Q: The target is Ribonuclease P protein component 2 from Archaea, part of an enzyme that processes tRNA precursors. Its sequence is: MKKMKPMLPSLKAKKRYIAFEVISDKPIGRFSAVQSAIWDSCLALMGEAGAAKAAVWLLADKWNEEKQKGIIRTGNKSLDDVKASLALVKKINSQDVIVRSIGVSGMLGKAYRNYVQ

The starting binder is a nanobody, numbered sequentially rather than by an antibody scheme: QVQLQESGGGLVMTGGSLRLSCAVSGRTSSVYFMAWFRQAPGKEREFVSGMNLLAGSTYSADSVKDRFTISRDKTKNTVYLQMNSLKPEDTAVYYCAALRYPPFDPNVSAKSVDYWGQGTQVTVSS

Computed backbone of the complex, before any changes:
């Protein structure tokens, strides 16, 4: 496959930080499992092109394993689609889960302090 | 489910070059990002270079970005790391990594990695 130039949103495009939580009987231990489940849901809802345009970025260093909460960065125009993608996640590691947005901010620090910490 | 087989490590003189290969097999349709990490003695595993398989974009750590190039042969399902102008500080075990998620952060976290290779030693001598 030919190498494609990175297709980032405009540098002027606003970014939004979605704080989310995973609700389940047993905590999900591996961040990569949360990461892949959310990504798969984004693909199912938006397709590869739509998910790439959304620039969905799960912030590994902001994952709170104890509280089962994390942060997603996305373009502001994709915010509703990403929130919907969270709601469509049904299972992680064969365990039934609920994934939902618990807050949104334009500032990473605010989202983290108010919703994840 | 996904197997990563590394090759190409070895001993090389300062200023020399090596090309690492990572053969990817198994259920590869869910792999969206391939990366190289390295671990020097007494240090944590650090990101070296990666490739978003959907967009084709590549990322490299600042310490290597003028010297190391990641590439892919899709027909062989193989990812390469071309390492030029090698320095003693590049001495490390190099790991191939696969992610079921395409990060856009040029500094990829080891926490995001789903599958690791076994590692291949690169030693740069003066």
């Amino acid at each position: 496959m030919k190498k494609m130039k990175p297709m980032l949103p405009s540098l002027k495009a606003k970014k939004r930080y979605i704080a989310f939580e995973v609700i389940s009987d047993k905590p999900i231990g591996r961040f990569s499992a949360v990461q892949s489940a959310i990504w798969d849901s984004c693909l199912a809802l938006m397709g590869e092109a739509g998910a790439a345009k959304a620039a969905v970025w799960l912030l590994a260093d902001k994952w709170n394993e104890e509280k089962q909460k994390g942060i997603i960065r996305t373009g502001n125009k994709s915010l509703d689609d990403v929130k919907a993608s969270l709601a469509l996640v049904k299972k992680i590691n064969s365990q039934d889960v609920i994934v939902r947005s618990i807050g949104v901010s334009g500032m990473l620090g605010k989202a983290y302090r108010n919703y994840v910490q | 489910q996904v197997q990563l087989q590394e090759s190409g490590g070895g001993l090389v003189m300062t200023g020399g070059s090596l090309r690492l290969s990572c053969a990817v097999s198994g259920r590869t349709s869910s792999v969206y990002f391939m990366a190289w990490f390295r671990q020097a003695p007494g240090k944590e595993r650090e990101f070296v270079s990666g490739m978003n398989l959907l967009a084709g974009s590549t990322y490299s750590a600042d310490s290597v970005k003028d010297r190391f190039t990641i590439s892919r042969d899709k027909t062989k399902n193989t990812v390469y790391l071309q390492m030029n102008s090698l320095k003693p500080e590049d001495t490390a075990v190099y790991y191939c990594a696969a992610l079921r998620y395409p990060p856009f952060d040029p500094n990829v976290s080891a926490k995001s990695v789903d599958y690791w290779g076994q590692g291949t030693q690169v030693t740069v001598s003066s």

Where does it sit?

A: Against a helical surface including target Q35, S36 and W39, and a loop running from A55 to L58. The structures are generated by a model and the binding effects predicted from them, so neither is measured.

Q: In the binder's CDR3, D105 rests against target W57 and D114 hydrogen-bonds to target S32. D105T with D114S: good idea or bad idea?

A: Bad idea; predicted binding drops sharply, and no reliable pose emerges. Either mutation could be responsible. The start remains the working design.

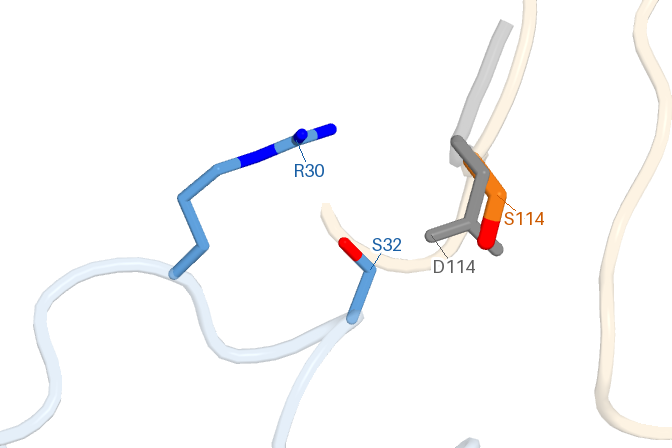
D114S near target R30 and S32, with the old side chain gray, the new one orange and target residues blue. Each close-up shows one of several predicted models, with close polar atoms joined by dashes; the text goes by what most predictions agree on, which may be fewer bonds.

Q: G56 in CDR2 has no lasting target contact. Does the G56D variant outperform the working design?

A: No, they are predicted to perform alike. Aspartate finds no steady partner either, and G56 stays.

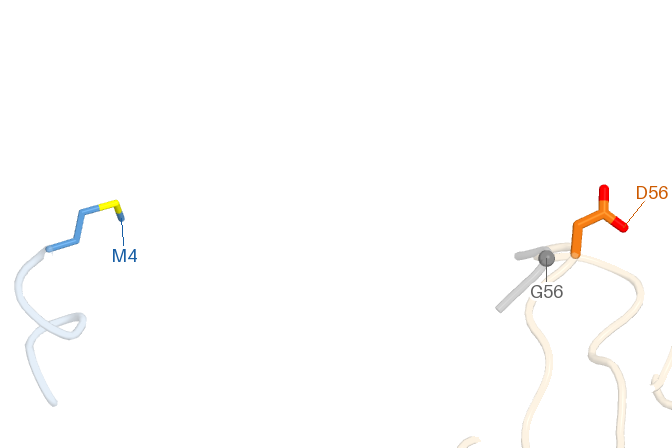
G56D with target M4.

Q: S112 in CDR3 hydrogen-bonds to target Q35 through backbone and side chain. Imagine changing only S112G. How would affinity compare?

A: Much lower, by prediction, with no dependable pose. Losing the hydroxyl and loosening the backbone may both disrupt that pairing.

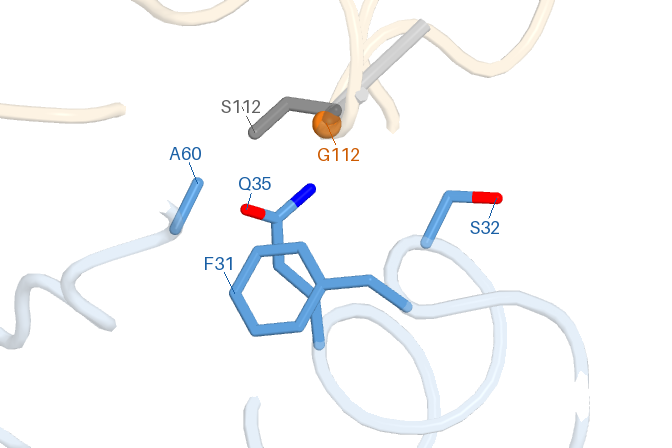
S112G with target F31, S32, Q35 and A60.

Q: Y101 in CDR3 lies against target Q35, W39, W57 and L58, and hydrogen-bonds to the target backbone at V56 and L58. Is Y101I a good idea?

A: No, computed binding falls steeply and the binder's placement becomes uncertain. Isoleucine probably cannot fill the space the aromatic ring occupies.

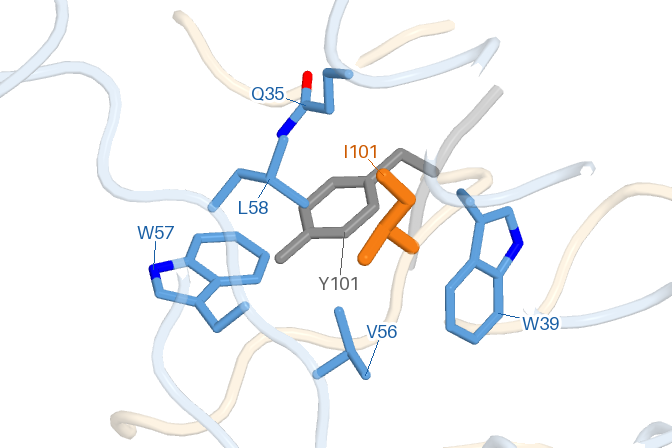
Y101I with target Q35, W39, V56, W57 and L58.

Q: S57 in CDR2 makes no consistent target contact. Does S57G outperform the working design?

A: Yes, it is predicted to bind better and becomes the working design. Glycine makes no steady contact itself, but binder L54 now meets target E48, perhaps because the loop can settle differently.

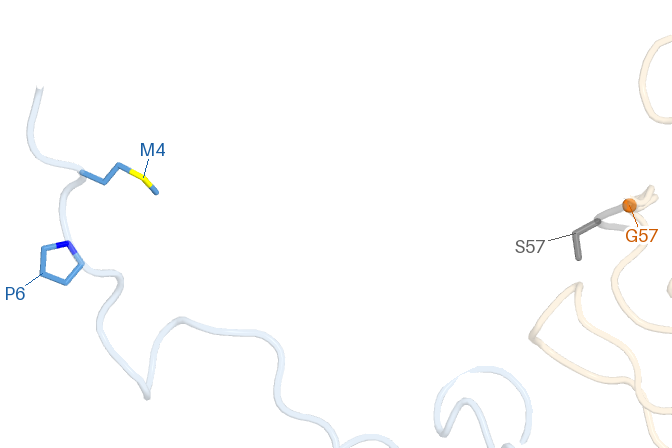
S57G with target M4 and P6.

Q: Binder Y101 still touches target Q35, W39 and L58 and keeps its hydrogen bonds. How would affinity compare with Y101F?

A: Predicted affinity is far lower, with no trustworthy pose, so the mutation is set aside. Phenylalanine lacks the hydroxyl, which suggests its bonds matter in this version of the loop.

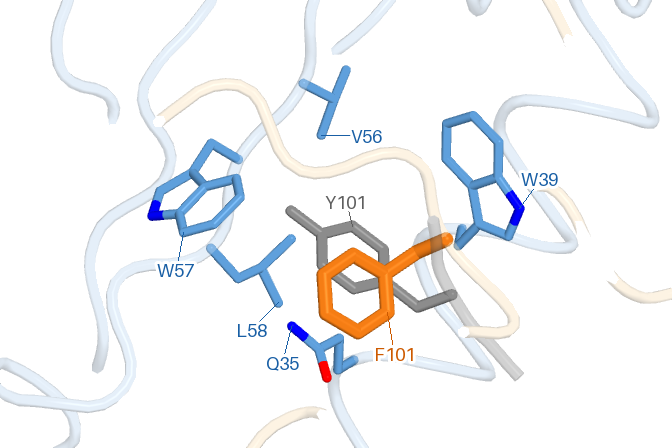
Y101F with target Q35, W39, V56, W57 and L58.

Q: K111 in CDR3 only grazes target F31, S32 and A60. K111Y: good idea or bad?

A: Bad; modelled binding drops a long way and no clear pose forms. Such light contacts hardly explain it, though a rigid ring may not fit where flexible lysine does.

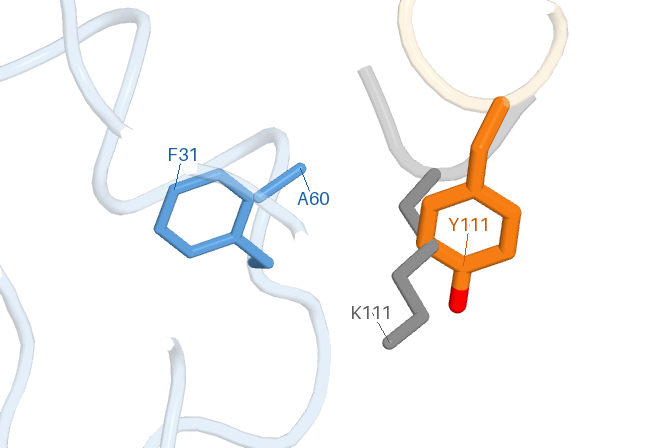
K111Y with target F31 and A60.

Q: Binder Y101 has the same packing and hydrogen bonds, while nearby P103 has no stable target contact. Does Y101F with P103S outperform the working design?

A: Yes, predicted binding improves, and both mutations carry forward. F101 loses the hydrogen bonds but nestles against target Q35, W39, V56, W57 and L58. S103 has no steady contact, while binder P106 gains one with target W57. Since Y101F alone fares badly, removing the proline may let the loop seat phenylalanine differently. The effect of P103S alone is unknown.

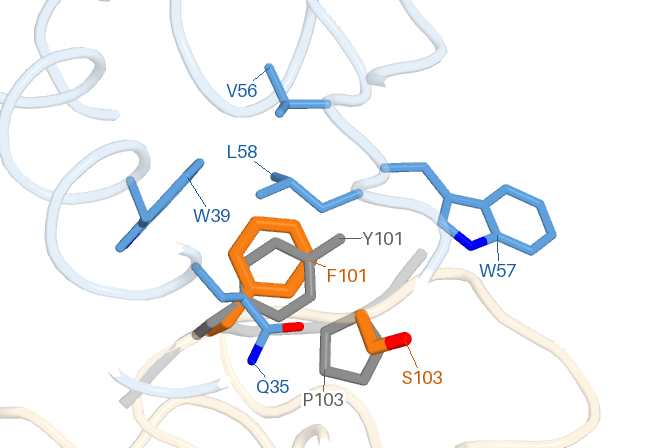
Y101F and P103S with target Q35, W39, V56, W57 and L58.

Q: Y32 in CDR1 leans on target W39. Imagine a version differing only by Y32H. How does it compare?

A: Its computed affinity is much lower. Histidine hydrogen-bonds to W39, which apparently cannot replace the larger ring's packing.

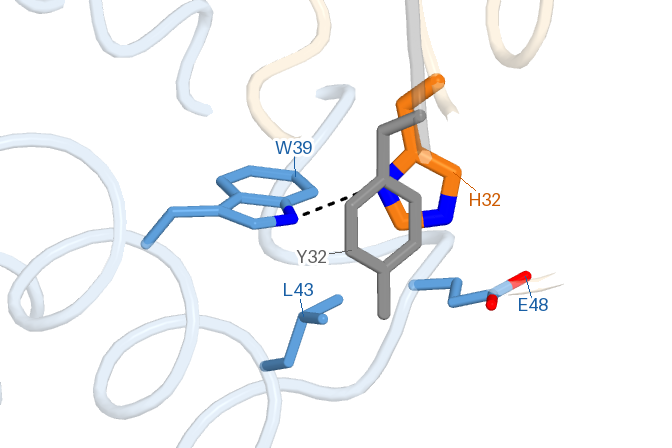
Y32H with target W39, L43 and E48.

Q: Binder S112 still hydrogen-bonds to target Q35. Is S112Q a good idea?

A: No, predicted binding drops. Glutamine keeps those bonds and presses against target F31, Q35 and A60, but binder F104 loses target A55 and binder P106 loses target W57. The extra bulk may displace the loop.

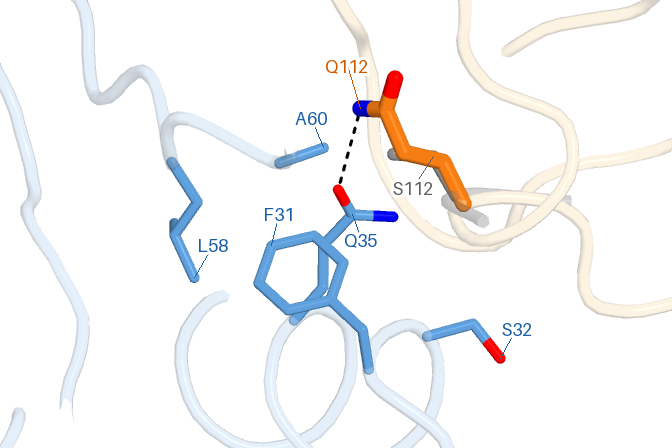
S112Q with target F31, S32, Q35, L58 and A60.

Q: L99 in CDR3 just brushes target Q35, the partner of binder S112. Does L99R with S112G outperform the working design?

A: No, it is predicted to underperform badly, without a settled pose. S112G may be enough to explain this, given its earlier result, so the role of L99R is unclear.

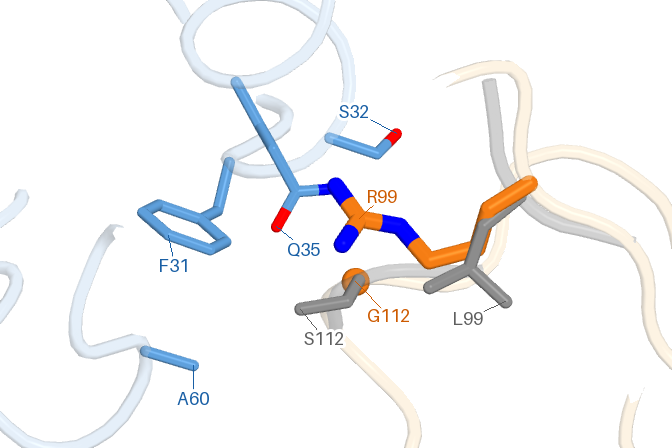
S112G and L99R laid onto the earlier design's pose, with target F31, S32, Q35 and A60.

Q: Binder D114 now forms a salt bridge with target R30 alongside its hydrogen bond to target S32. What would D114N do to affinity?

A: Expected affinity is roughly unchanged, and D114 stays. Asparagine gives up the salt bridge and bonds to the S32 backbone, so the charge seems dispensable.

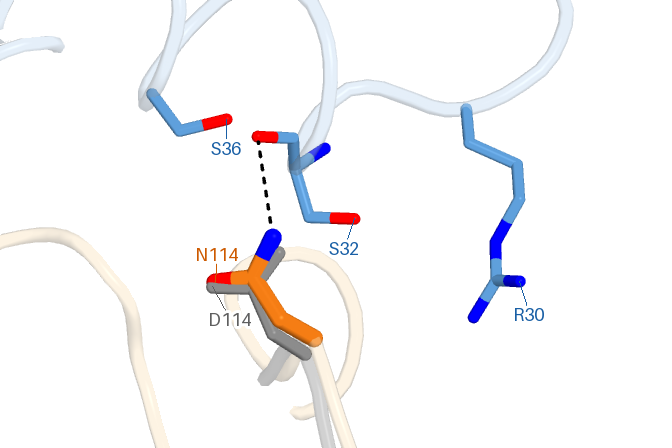
D114N with target R30, S32 and S36.

Q: F104 in CDR3 sits against target A55. F104L: good idea or bad?

A: Good idea; predicted affinity rises, and L104 joins the working design. It contacts both A55 and W57 on the target, probably because a smaller, branched side chain fits that loop better.

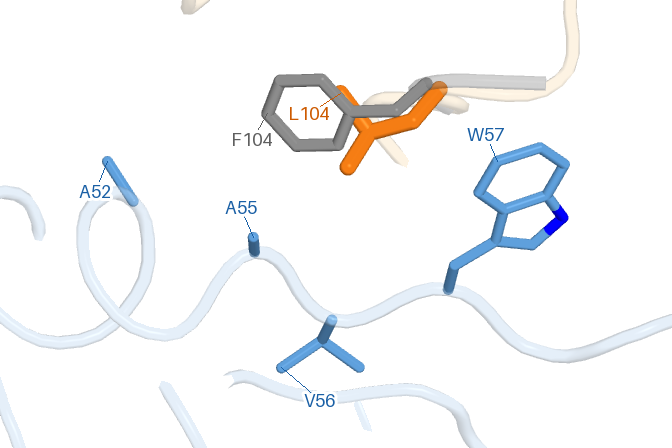
F104L with target A52, A55, V56 and W57.

Q: With binder L104 against target A55 and W57, does L104Y outperform the working design?

A: No, it underperforms by a wide margin in the predictions. Tyrosine only skims target A52, A55, V56 and W57, and may be too long and polar to tuck in.

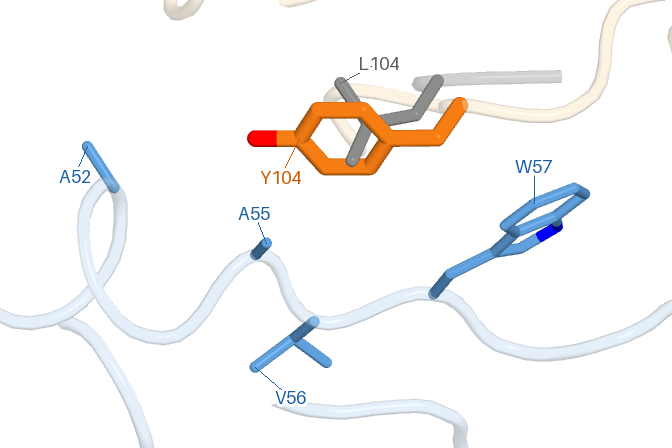
L104Y with target A52, A55, V56 and W57.

Q: The backbone of V113 in CDR3 hydrogen-bonds to target S32. Imagine V113T alone. How would affinity compare?

A: It is predicted to be comparable, so V113 stays. Threonine makes only glancing contact with target R30 and S32. The contacts don't explain why losing the bond costs so little.

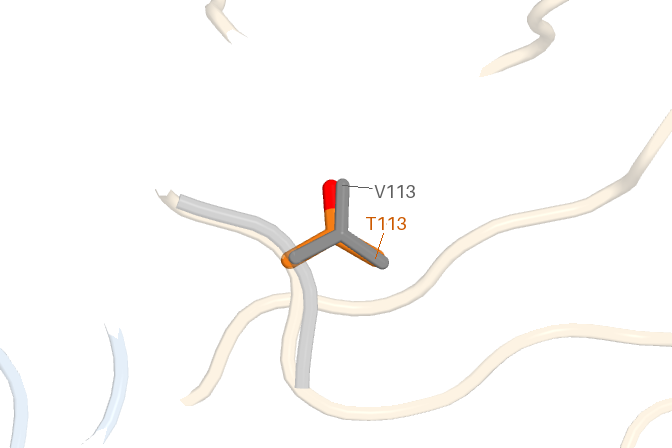
V113T, with no target residue close enough to draw.

Q: R100 in CDR3 touches and hydrogen-bonds to target S36, and forms a salt bridge with target D40. R100V: good idea or bad?

A: Bad idea; computed binding falls sharply. Valine still touches S36 but makes neither polar interaction, the likely cause. Binder V113 also loses its bond to target S32. New contacts, from binder Y32 to target E48 and binder L54 to target A52, do not compensate.

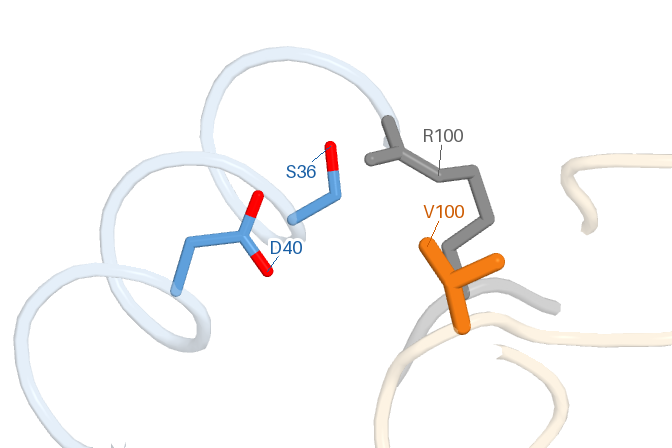
R100V with target S36 and D40.

Q: Which design comes out best overall?

A: The one carrying S57G, Y101F, P103S and F104L. It is predicted to bind far better than the start, with a confidently modelled interface: QVQLQESGGGLVMTGGSLRLSCAVSGRTSSVYFMAWFRQAPGKEREFVSGMNLLAGGTYSADSVKDRFTISRDKTKNTVYLQMNSLKPEDTAVYYCAALRFPSLDPNVSAKSVDYWGQGTQVTVSS

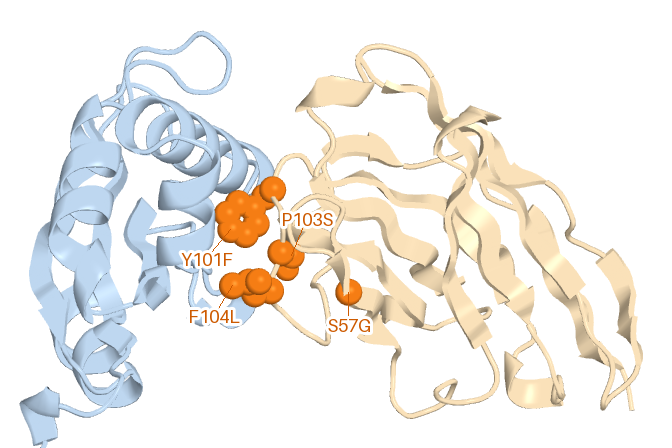
The final complex, with the target pale blue, the binder pale orange and side chains that differ from the start as orange spheres.

Q: What does this target want from a binder?

A: The predictions favor a largely hydrophobic core built mostly from CDR3. Binder Y32, L54, F101 and P102 gather on target W39, while binder L104, D105 and P106 cover target W57. Position 101 suits an aromatic ring, with phenylalanine favored only alongside P103S, and 104 prefers leucine to either ring tried. Glycine at binder position 57 seems to help indirectly.

Around that core, they favor arginine at 100 for target S36 and D40, and a small serine at 112 for target Q35. Binder positions 113 and 114 tolerate the similarly shaped threonine and asparagine. The predictions argue against histidine at 32, valine at 100, isoleucine at 101, tyrosine at 104 or 111, glycine or glutamine at 112, and D105T paired with D114S.